The nanobody in this run covered a patch of helices, strands and loops on an ImmA/IrrE family metallo-endopeptidase from Sporolactobacillus, where hydrophobic side chains lay among charged ones. Every structure and binding outcome here was computed, and none was measured.

The target, possibly one domain of the protein: MSSRIDQIVAAHIKRFKTNDPFKIAAANNIMVKFWTFSNNEVFGIYRYERRNRFVFINRNLPISQQIFTCGHEVFHALYHTRMNTLFLSKNTLYPVGRFEREASEYSTKLLLYGISKNSDMTKESVCKEYGIPYEMQQYM

The starting nanobody: QVQLQESGGGLVQAGGSLRLSCAVSGITVSDAIMYWYRQAPGKQRELVAIIAFDGDTDYADSAKGRFTISRDNTKNTVYLQMDNLKPEDTAVYYCNALLNGRQYWGQGTQVTVSS

Structure prediction before any mutation:
């Protein structure tokens, strides 16, 4: 039943003792910076420069979305290390490739790890609370 | 158990200065990402400043050059020094702590800048 991403999330929780992506970034020497982007649809970017891994998060996002974006970009830093990536709002016209889907799946499962599923809470309300994009409900 | 208490707000003349304090209990401020937000009547809450657990800071464009976020780990307190205040800085100012995926908010302190 476990996917590749499920196995990675479980391993990270065990290794780093947290589901907080900012703490996971710090533990892996990933530089997290807050940034203003001219295009407000940009959630964040990942850049690999001169052997350093940089995650830039749009400071104007609600904090819950900053957390989600951090998890998304940390996955790029760890598993797509040499790729420079751009994380955009779901309302863009650009197609979402496999690497972006993996990063979002990781962040979704990381943030929800160990959270008791309550029949009184809809998947939509959970996504809103945790800053998770609507289409990620499929990984819940 | 986690409590954030803002203080230091008040009425000040344009061009003046004010220092806000956020006293924190229940968590250690150096473990968290600490934020200052503000909200004017009828407007959305907006970011003012950030201090990360490594001490790195960041500011909204409206605050750069005038406001300084800092912390005192021995007092478990975060500060916002506000200089050259303008009437548009009038708002309720809120402290927020982000730790282990959870947000904690203070009740806010009113800052009013008269011309």
């Amino acid at each position: 039943m476990s996917s590749r991403i499920d196995q990675i999330v479980a391993a990270h929780i065990k290794r780093f003792k947290t589901n907080d992506p900012f703490k996971i970034a710090a533990a892996n020497n990933i530089m997290v910076k807050f940034w203003t982007f001219s295009n407000n649809e940009v959630f964040g970017i990942y850049r690999y420069e001169r052997r350093n891994r940089f995650v830039f998060i749009n400071r104007n996002l609600p904090i819950s979305q900053q957390i989600f974006t951090c998890g998304h970009e940390v996955f790029h830093a760890l598993y797509h290390t040499r790729m420079n990536t751009l994380f955009l709002s779901k309302n863009t016209l650009y197609p979402v490739g496999r690497f972006e889907r993996e990063a979002s799946e990781y962040s979704t499962k990381l943030l929800l790890y160990g959270i008791s599923k309550n029949s009184d809470m809809t998947k939509e309300s959970v996504c809103k609370e945790y800053g998770i994009p609507y289409e990620m409900q499929q990984y819940m | 158990q986690v409590q954030l208490q803002e203080s230091g707000g008040g009425l000040v003349q344009a061009g003046g200065s004010l220092r806000l304090s956020c006293a924190v209990s229940g968590i250690t401020v150096s473990d968290a990402i600490m934020y200052w937000y503000r909200q004017a009547p009828g407007k959305q809450r907006e970011l003012v400043a950030i201090i990360a657990f490594d001490g790195d800071t960041d500011y909204a464009d409206s605050a750069k050059g005038r406001f300084t976020i800092s912390r005192d780990n021995t007092k478990n307190t975060v500060y916002l020094q506000m200089d050259n205040l303008k009437p548009e800085d009038t708002a309720v100012y809120y402290c927020n702590a982000l730790l282990n995926g959870r947000q904690y908010w203070g009740q806010g302190t009113q800052v009013t800048v008269s011309s």

Residues are numbered sequentially along each chain, without an antibody numbering scheme. The target presented hydrophobic Phe22, Phe34, Ile63 and Ile67, bordered by Asp20, Lys23, Lys33 and Arg59. Each step modified the best design so far, called the parent sequence.

## Step 1: Positions 31 and 35

In a word, the prediction for Asp31→Ser with Tyr35→Arg, both in CDR1, was worse, and by a lot. Asp31 had hydrogen-bonded through its backbone to the target's Lys23, while Tyr35 had rested on target Ile63 and hydrogen-bonded to Gln66. The variant had no reliable pose. A charge beside Ile63 may have been costly, but the two substitutions could not be separated.

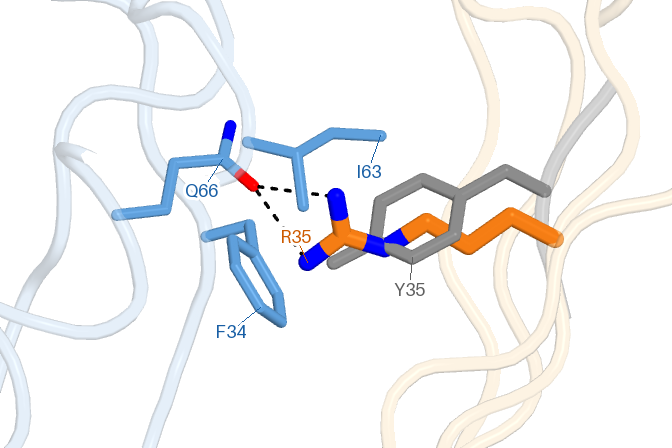
Tyr35→Arg near target Phe34, Ile63 and Gln66, with the old side chain gray, the new one orange and target residues blue. Here and below, any dashes link polar atoms that lie close in one sampled model; the text counts only contacts that most of the models share.

## Step 2: Positions 50 and 103

Computed against the parent sequence, Ile50→His with Gln103→Trp came out strongly negative for binding. Ile50 in CDR2 had leaned on the target's Phe34, and Gln103 in CDR3 on its Ile63. The model could no longer place the nanobody with confidence. Either histidine's polarity or tryptophan's bulk could have been responsible.

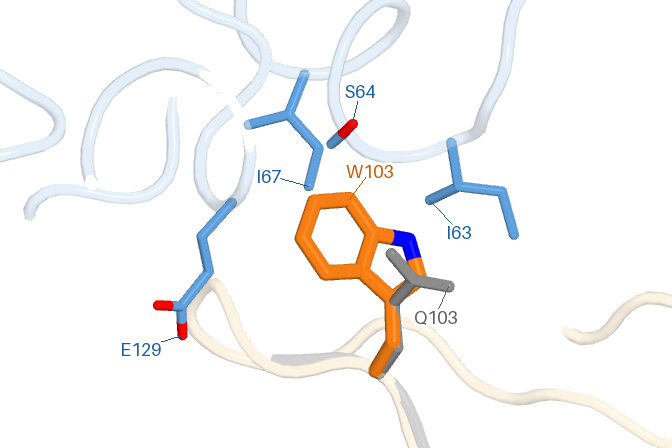
Gln103→Trp laid onto the earlier pose, with target Ile63, Ser64, Ile67 and Glu129.

## Step 3: Positions 50 and 99

Under Ile50→Thr and Leu99→Ile, the predicted interface became much weaker, and no dependable pose emerged. Leu99 in CDR3 had only grazed the target's Asp20 and Lys23. Both variants that put a polar residue at position 50 had now fared badly, suggesting that target Phe34 preferred a hydrophobic neighbor, though each carried a second substitution.

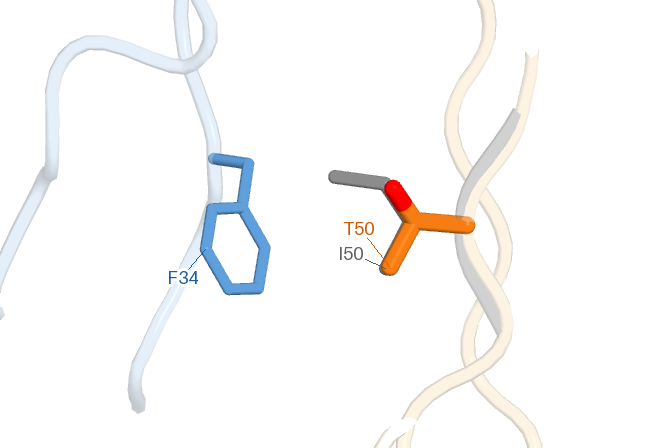
Ile50→Thr laid onto the earlier pose, beside target Phe34.

## Step 4: Position 98

My short summary of the prediction for Leu98→Phe would be much worse. This CDR3 leucine had nestled among the target's Phe22, Ile63 and Ile67, and phenylalanine left the pose uncertain. Both residues are hydrophobic, so the larger, flatter ring probably did not fit the space.

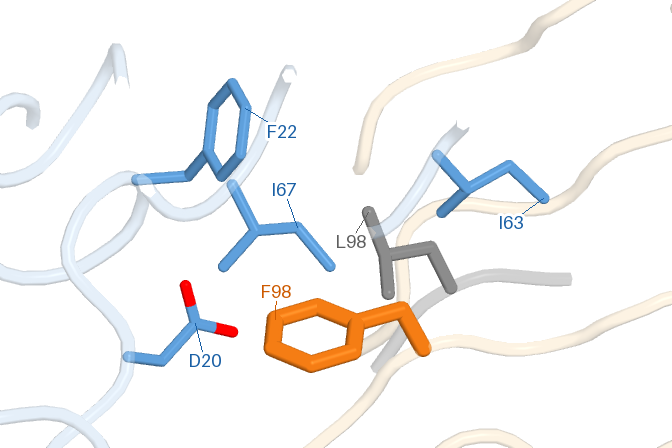
Leu98→Phe among target Asp20, Phe22, Ile63 and Ile67.

## Step 5: Position 35

Against the parent sequence, Tyr35→Phe was computed to be a large loss for binding. It kept the ring that had lain on the target's Ile63 but removed the hydroxyl, and no trustworthy pose remained. That pointed to the hydrogen bond with target Gln66 as important.

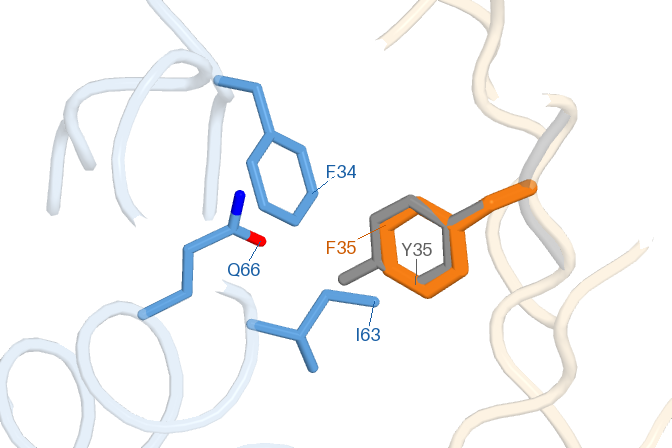
Tyr35→Phe laid onto the earlier pose, with target Phe34, Ile63 and Gln66.

## Step 6: Position 101

With Gly101→Arg in CDR3, the modelled interface grew much stronger. Glycine had scarcely reached the target's Asp20 and Ile67. Arginine lay against target Asn19, Asp20, Pro21, Leu111 and Tyr130, and hydrogen-bonded to Asn19 and the backbone of Leu111. The gain likely came from filling a site that glycine left vacant. This variant became the parent sequence.

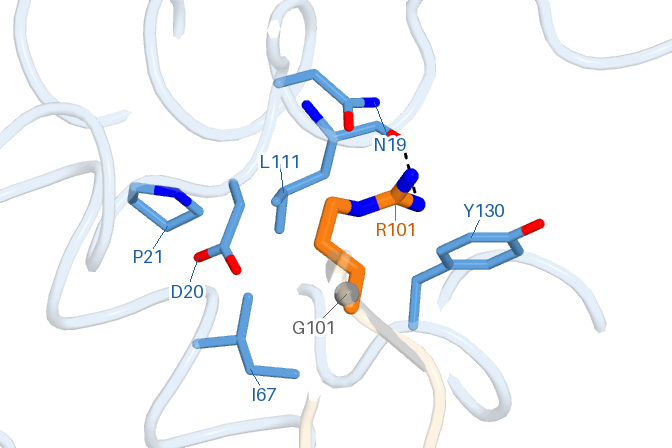
Gly101→Arg with target Asn19, Asp20, Pro21, Ile67, Leu111 and Tyr130.

## Step 7: Position 59

One word covered the prediction for Tyr59→Glu in CDR2: neutral. Old and new residues alike only brushed the target's Arg59, so the added negative charge found no salt bridge. Elsewhere, the binder's Phe53 lost touch with target Ala26. The parent sequence stayed.

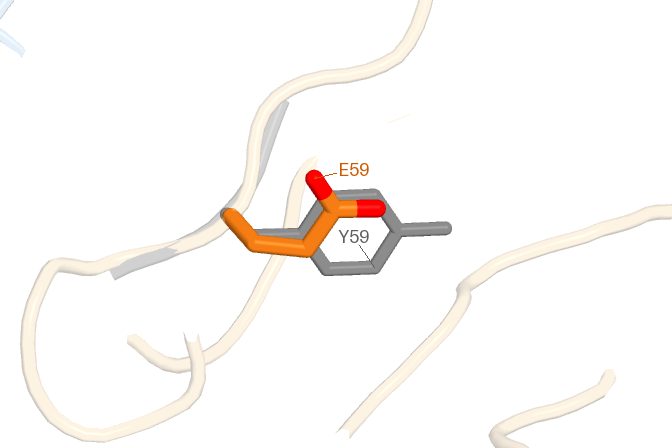
Tyr59→Glu, with no target residue close enough to be drawn.

## Step 8: Positions 98 and 101

The computed comparison of Leu98→Asp plus Arg101→Ile with the parent sequence was sharply negative for binding. No credible pose was found. Aspartate brought a charge to the spot between the target's Phe22, Ile63 and Ile67, where burying it would be expensive, and isoleucine could not make arginine's side-chain hydrogen bonds. This step alone could not divide the blame.

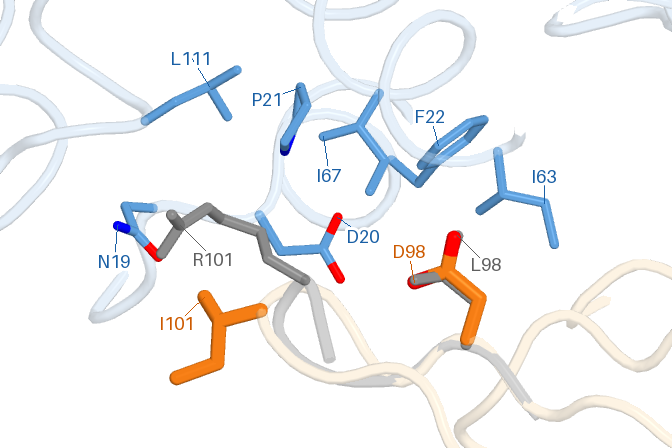
Arg101→Ile and Leu98→Asp laid onto the earlier pose, with target Asn19, Asp20, Pro21, Phe22, Ile63, Ile67 and Leu111.

## Step 9: Position 101

Under Arg101→Tyr, the interface was expected to be far weaker. Arginine's contacts around the target's Asn19 and Leu111 gave way to an unresolved pose. Since even glycine had supported a pose, lost contacts seemed an incomplete explanation, and the broad, rigid ring may have been hard to accommodate.

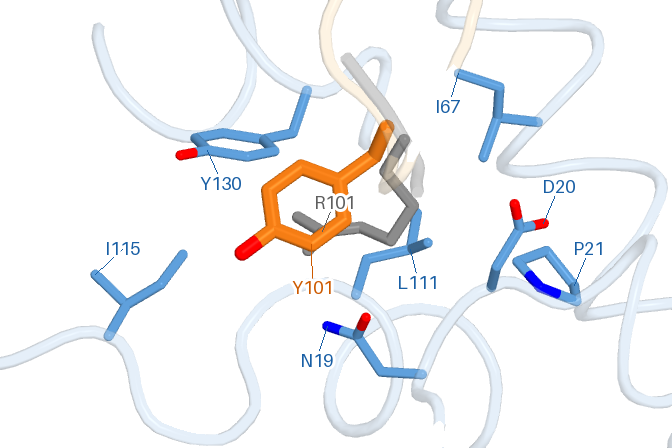
Arg101→Tyr with target Asn19, Asp20, Pro21, Ile67, Leu111, Ile115 and Tyr130.

## Step 10: Position 58

I would sum up Asp58→Glu in CDR2 as neutral for predicted binding. Like aspartate, glutamate sat against the target's Phe34 and Arg59 and formed a salt bridge with the latter, though the binder's Arg101 slipped off target Tyr130. The extra length apparently added nothing, and the substitution was not kept.

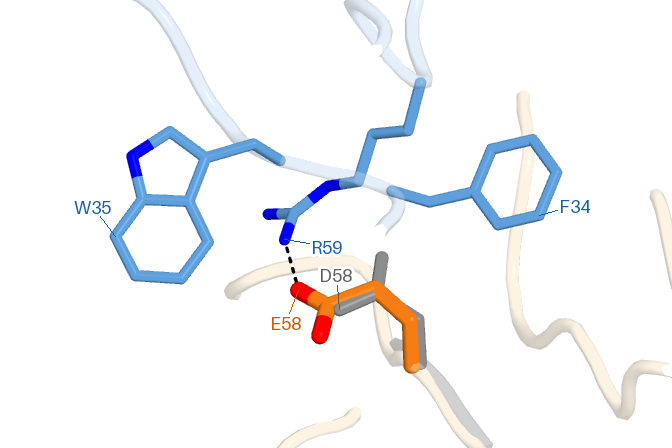
Asp58→Glu beside target Phe34, Trp35 and Arg59.

## Step 11: Position 100

Set against the parent sequence, Asn100→Gly gave a negative computed result for binding. The backbone hydrogen bond from this CDR3 position to the target's Asp20 survived, so the contacts did not explain the decline. Glycine may have loosened the loop.

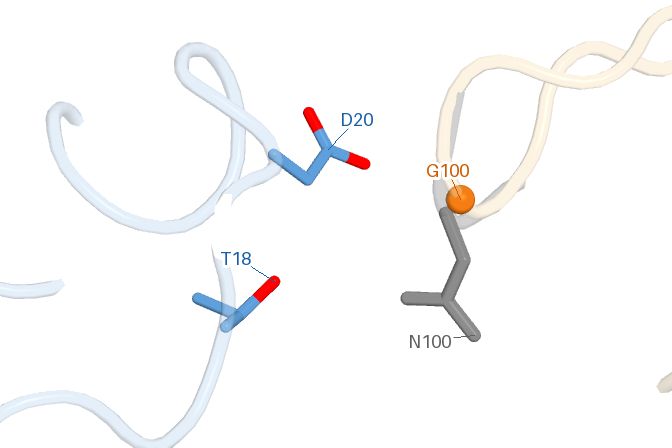
Asn100→Gly near target Thr18 and Asp20.

## Step 12: Position 33

With Ile33→Leu in CDR1, the predicted interface weakened greatly. Leucine still met the target's Phe22, but the binder's Arg101 lost its packing against target Asp20 and Tyr130. Moving the side chain's branch point may have shifted how the nanobody sat, although these modest contact changes hardly accounted for so large a drop.

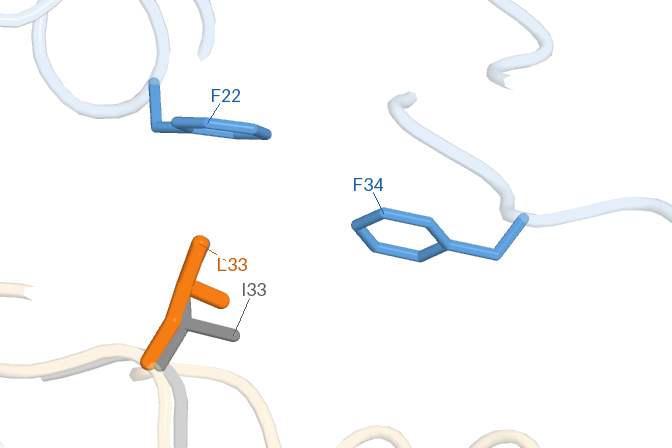
Ile33→Leu with target Phe22 and Phe34.

## Step 13: Positions 59 and 99

In brief, Tyr59→Trp with Leu99→Tyr was predicted to be far worse. The backbone of Trp59 gained a hydrogen bond to the target's Arg59, while Tyr99 held no lasting contact where leucine had skimmed target Asp20 and Lys23.

Elsewhere, the binder's Ile33 reached target Phe34, and its Lys64 moved away from the like-charged Arg59. However, binder Phe53 and Arg101 lost target Ala26 and Tyr130, respectively. These mixed changes explained little, and neither substitution could be singled out.

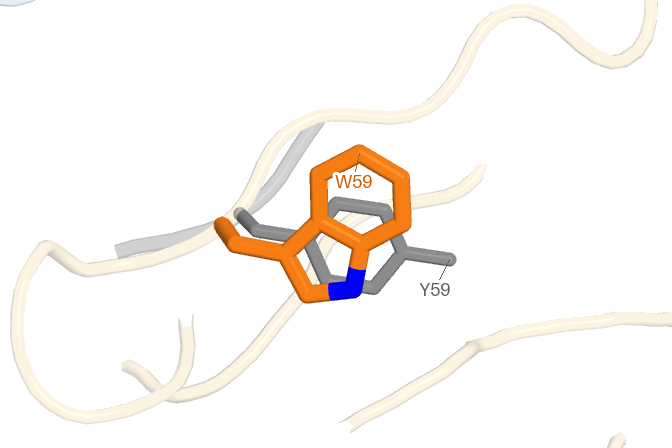
Tyr59→Trp, with no target residue near enough to be drawn.

## Step 14: Position 58

Computed against the parent sequence, Asp58→Ser was positive for binding. Serine traded the salt bridge with the target's Arg59 for a hydrogen bond, stayed against target Phe34 and hydrogen-bonded to that residue's backbone. The binder's Ile33 also reached Phe34. A small hydroxyl side chain seemed to suit this strand better than either acid, perhaps by allowing a closer approach. Ser58 was carried forward.

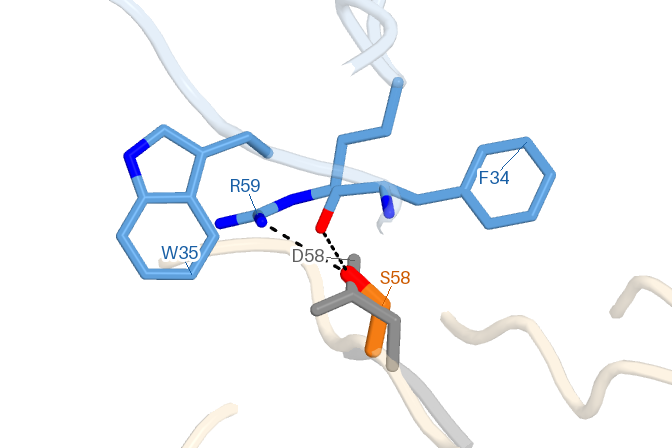
Asp58→Ser beside target Phe34, Trp35 and Arg59.

## Step 15: Position 31

Under Asp31→Tyr, the modelled interface became neither stronger nor weaker. The hydrogen bond to the target's Lys23 came from the binder's backbone and persisted, which probably explained why such a different side chain mattered so little. The parent sequence kept Asp31.

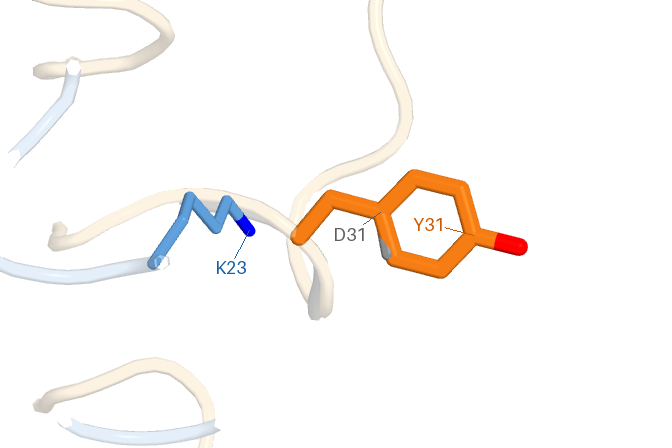
Asp31→Tyr near target Lys23.

## Step 16: Positions 57 and 101

My one-word verdict on the prediction for Thr57→Ile with Arg101→Ile would be better, and both were kept. Position 57 in CDR2 had no persistent target contact before or after. Ile101 gave up arginine's hydrogen bonds and its contact with target Pro21, but still packed against Asn19, Asp20, Ile67, Leu111 and Tyr130. The binder's Asn96 gained contact with target Ile63, while Ser58 stopped packing against Phe34.

Neither substitution could take sole credit. Still, position 101 evidently could do without a charge, making Asp98 the likelier cause of the loss in step 8.

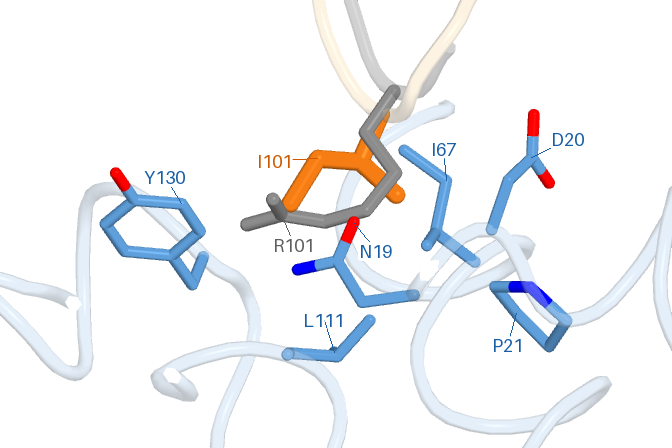
Arg101→Ile with target Asn19, Asp20, Pro21, Ile67, Leu111 and Tyr130.

## What this target wants

The best design overall carried Thr57→Ile, Asp58→Ser and Gly101→Ile. Its interface was modelled confidently, and its predicted binding was far better than the starting nanobody's.

Its sequence: QVQLQESGGGLVQAGGSLRLSCAVSGITVSDAIMYWYRQAPGKQRELVAIIAFDGDISYADSAKGRFTISRDNTKNTVYLQMDNLKPEDTAVYYCNALLNIRQYWGQGTQVTVSS

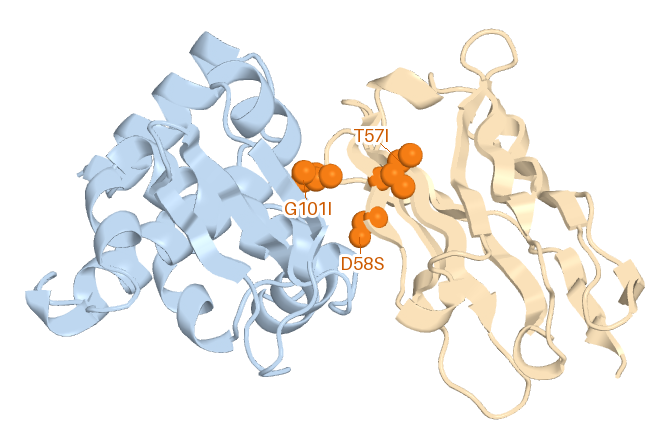
The final complex, with the target pale blue, the binder pale orange and side chains that differ from the start as orange spheres.

The predictions favored a closely fitted hydrophobic center: binder Leu98 among target Phe22, Ile63 and Ile67, Ile33 against target Phe22 and Phe34, and Tyr35 on target Ile63 with its hydroxyl available to Gln66. Ile50 on target Phe34 also looked worth keeping, though it was never changed alone. Binder Phe53 on target Phe22 and the salt bridge from Asp56 to target Lys33 were present but untested.

Around that center, the predictions favored arginine or isoleucine at binder position 101, reaching toward target Leu111 and Tyr130, and a small hydrogen-bonding serine at 58. Position 31 tolerated tyrosine, and 59 tolerated glutamate. They argued against aromatic rings at 98 or 101, glycine at 100 and probably a charge at 98. Even conservative swaps such as Ile33→Leu and Tyr35→Phe carried large predicted costs.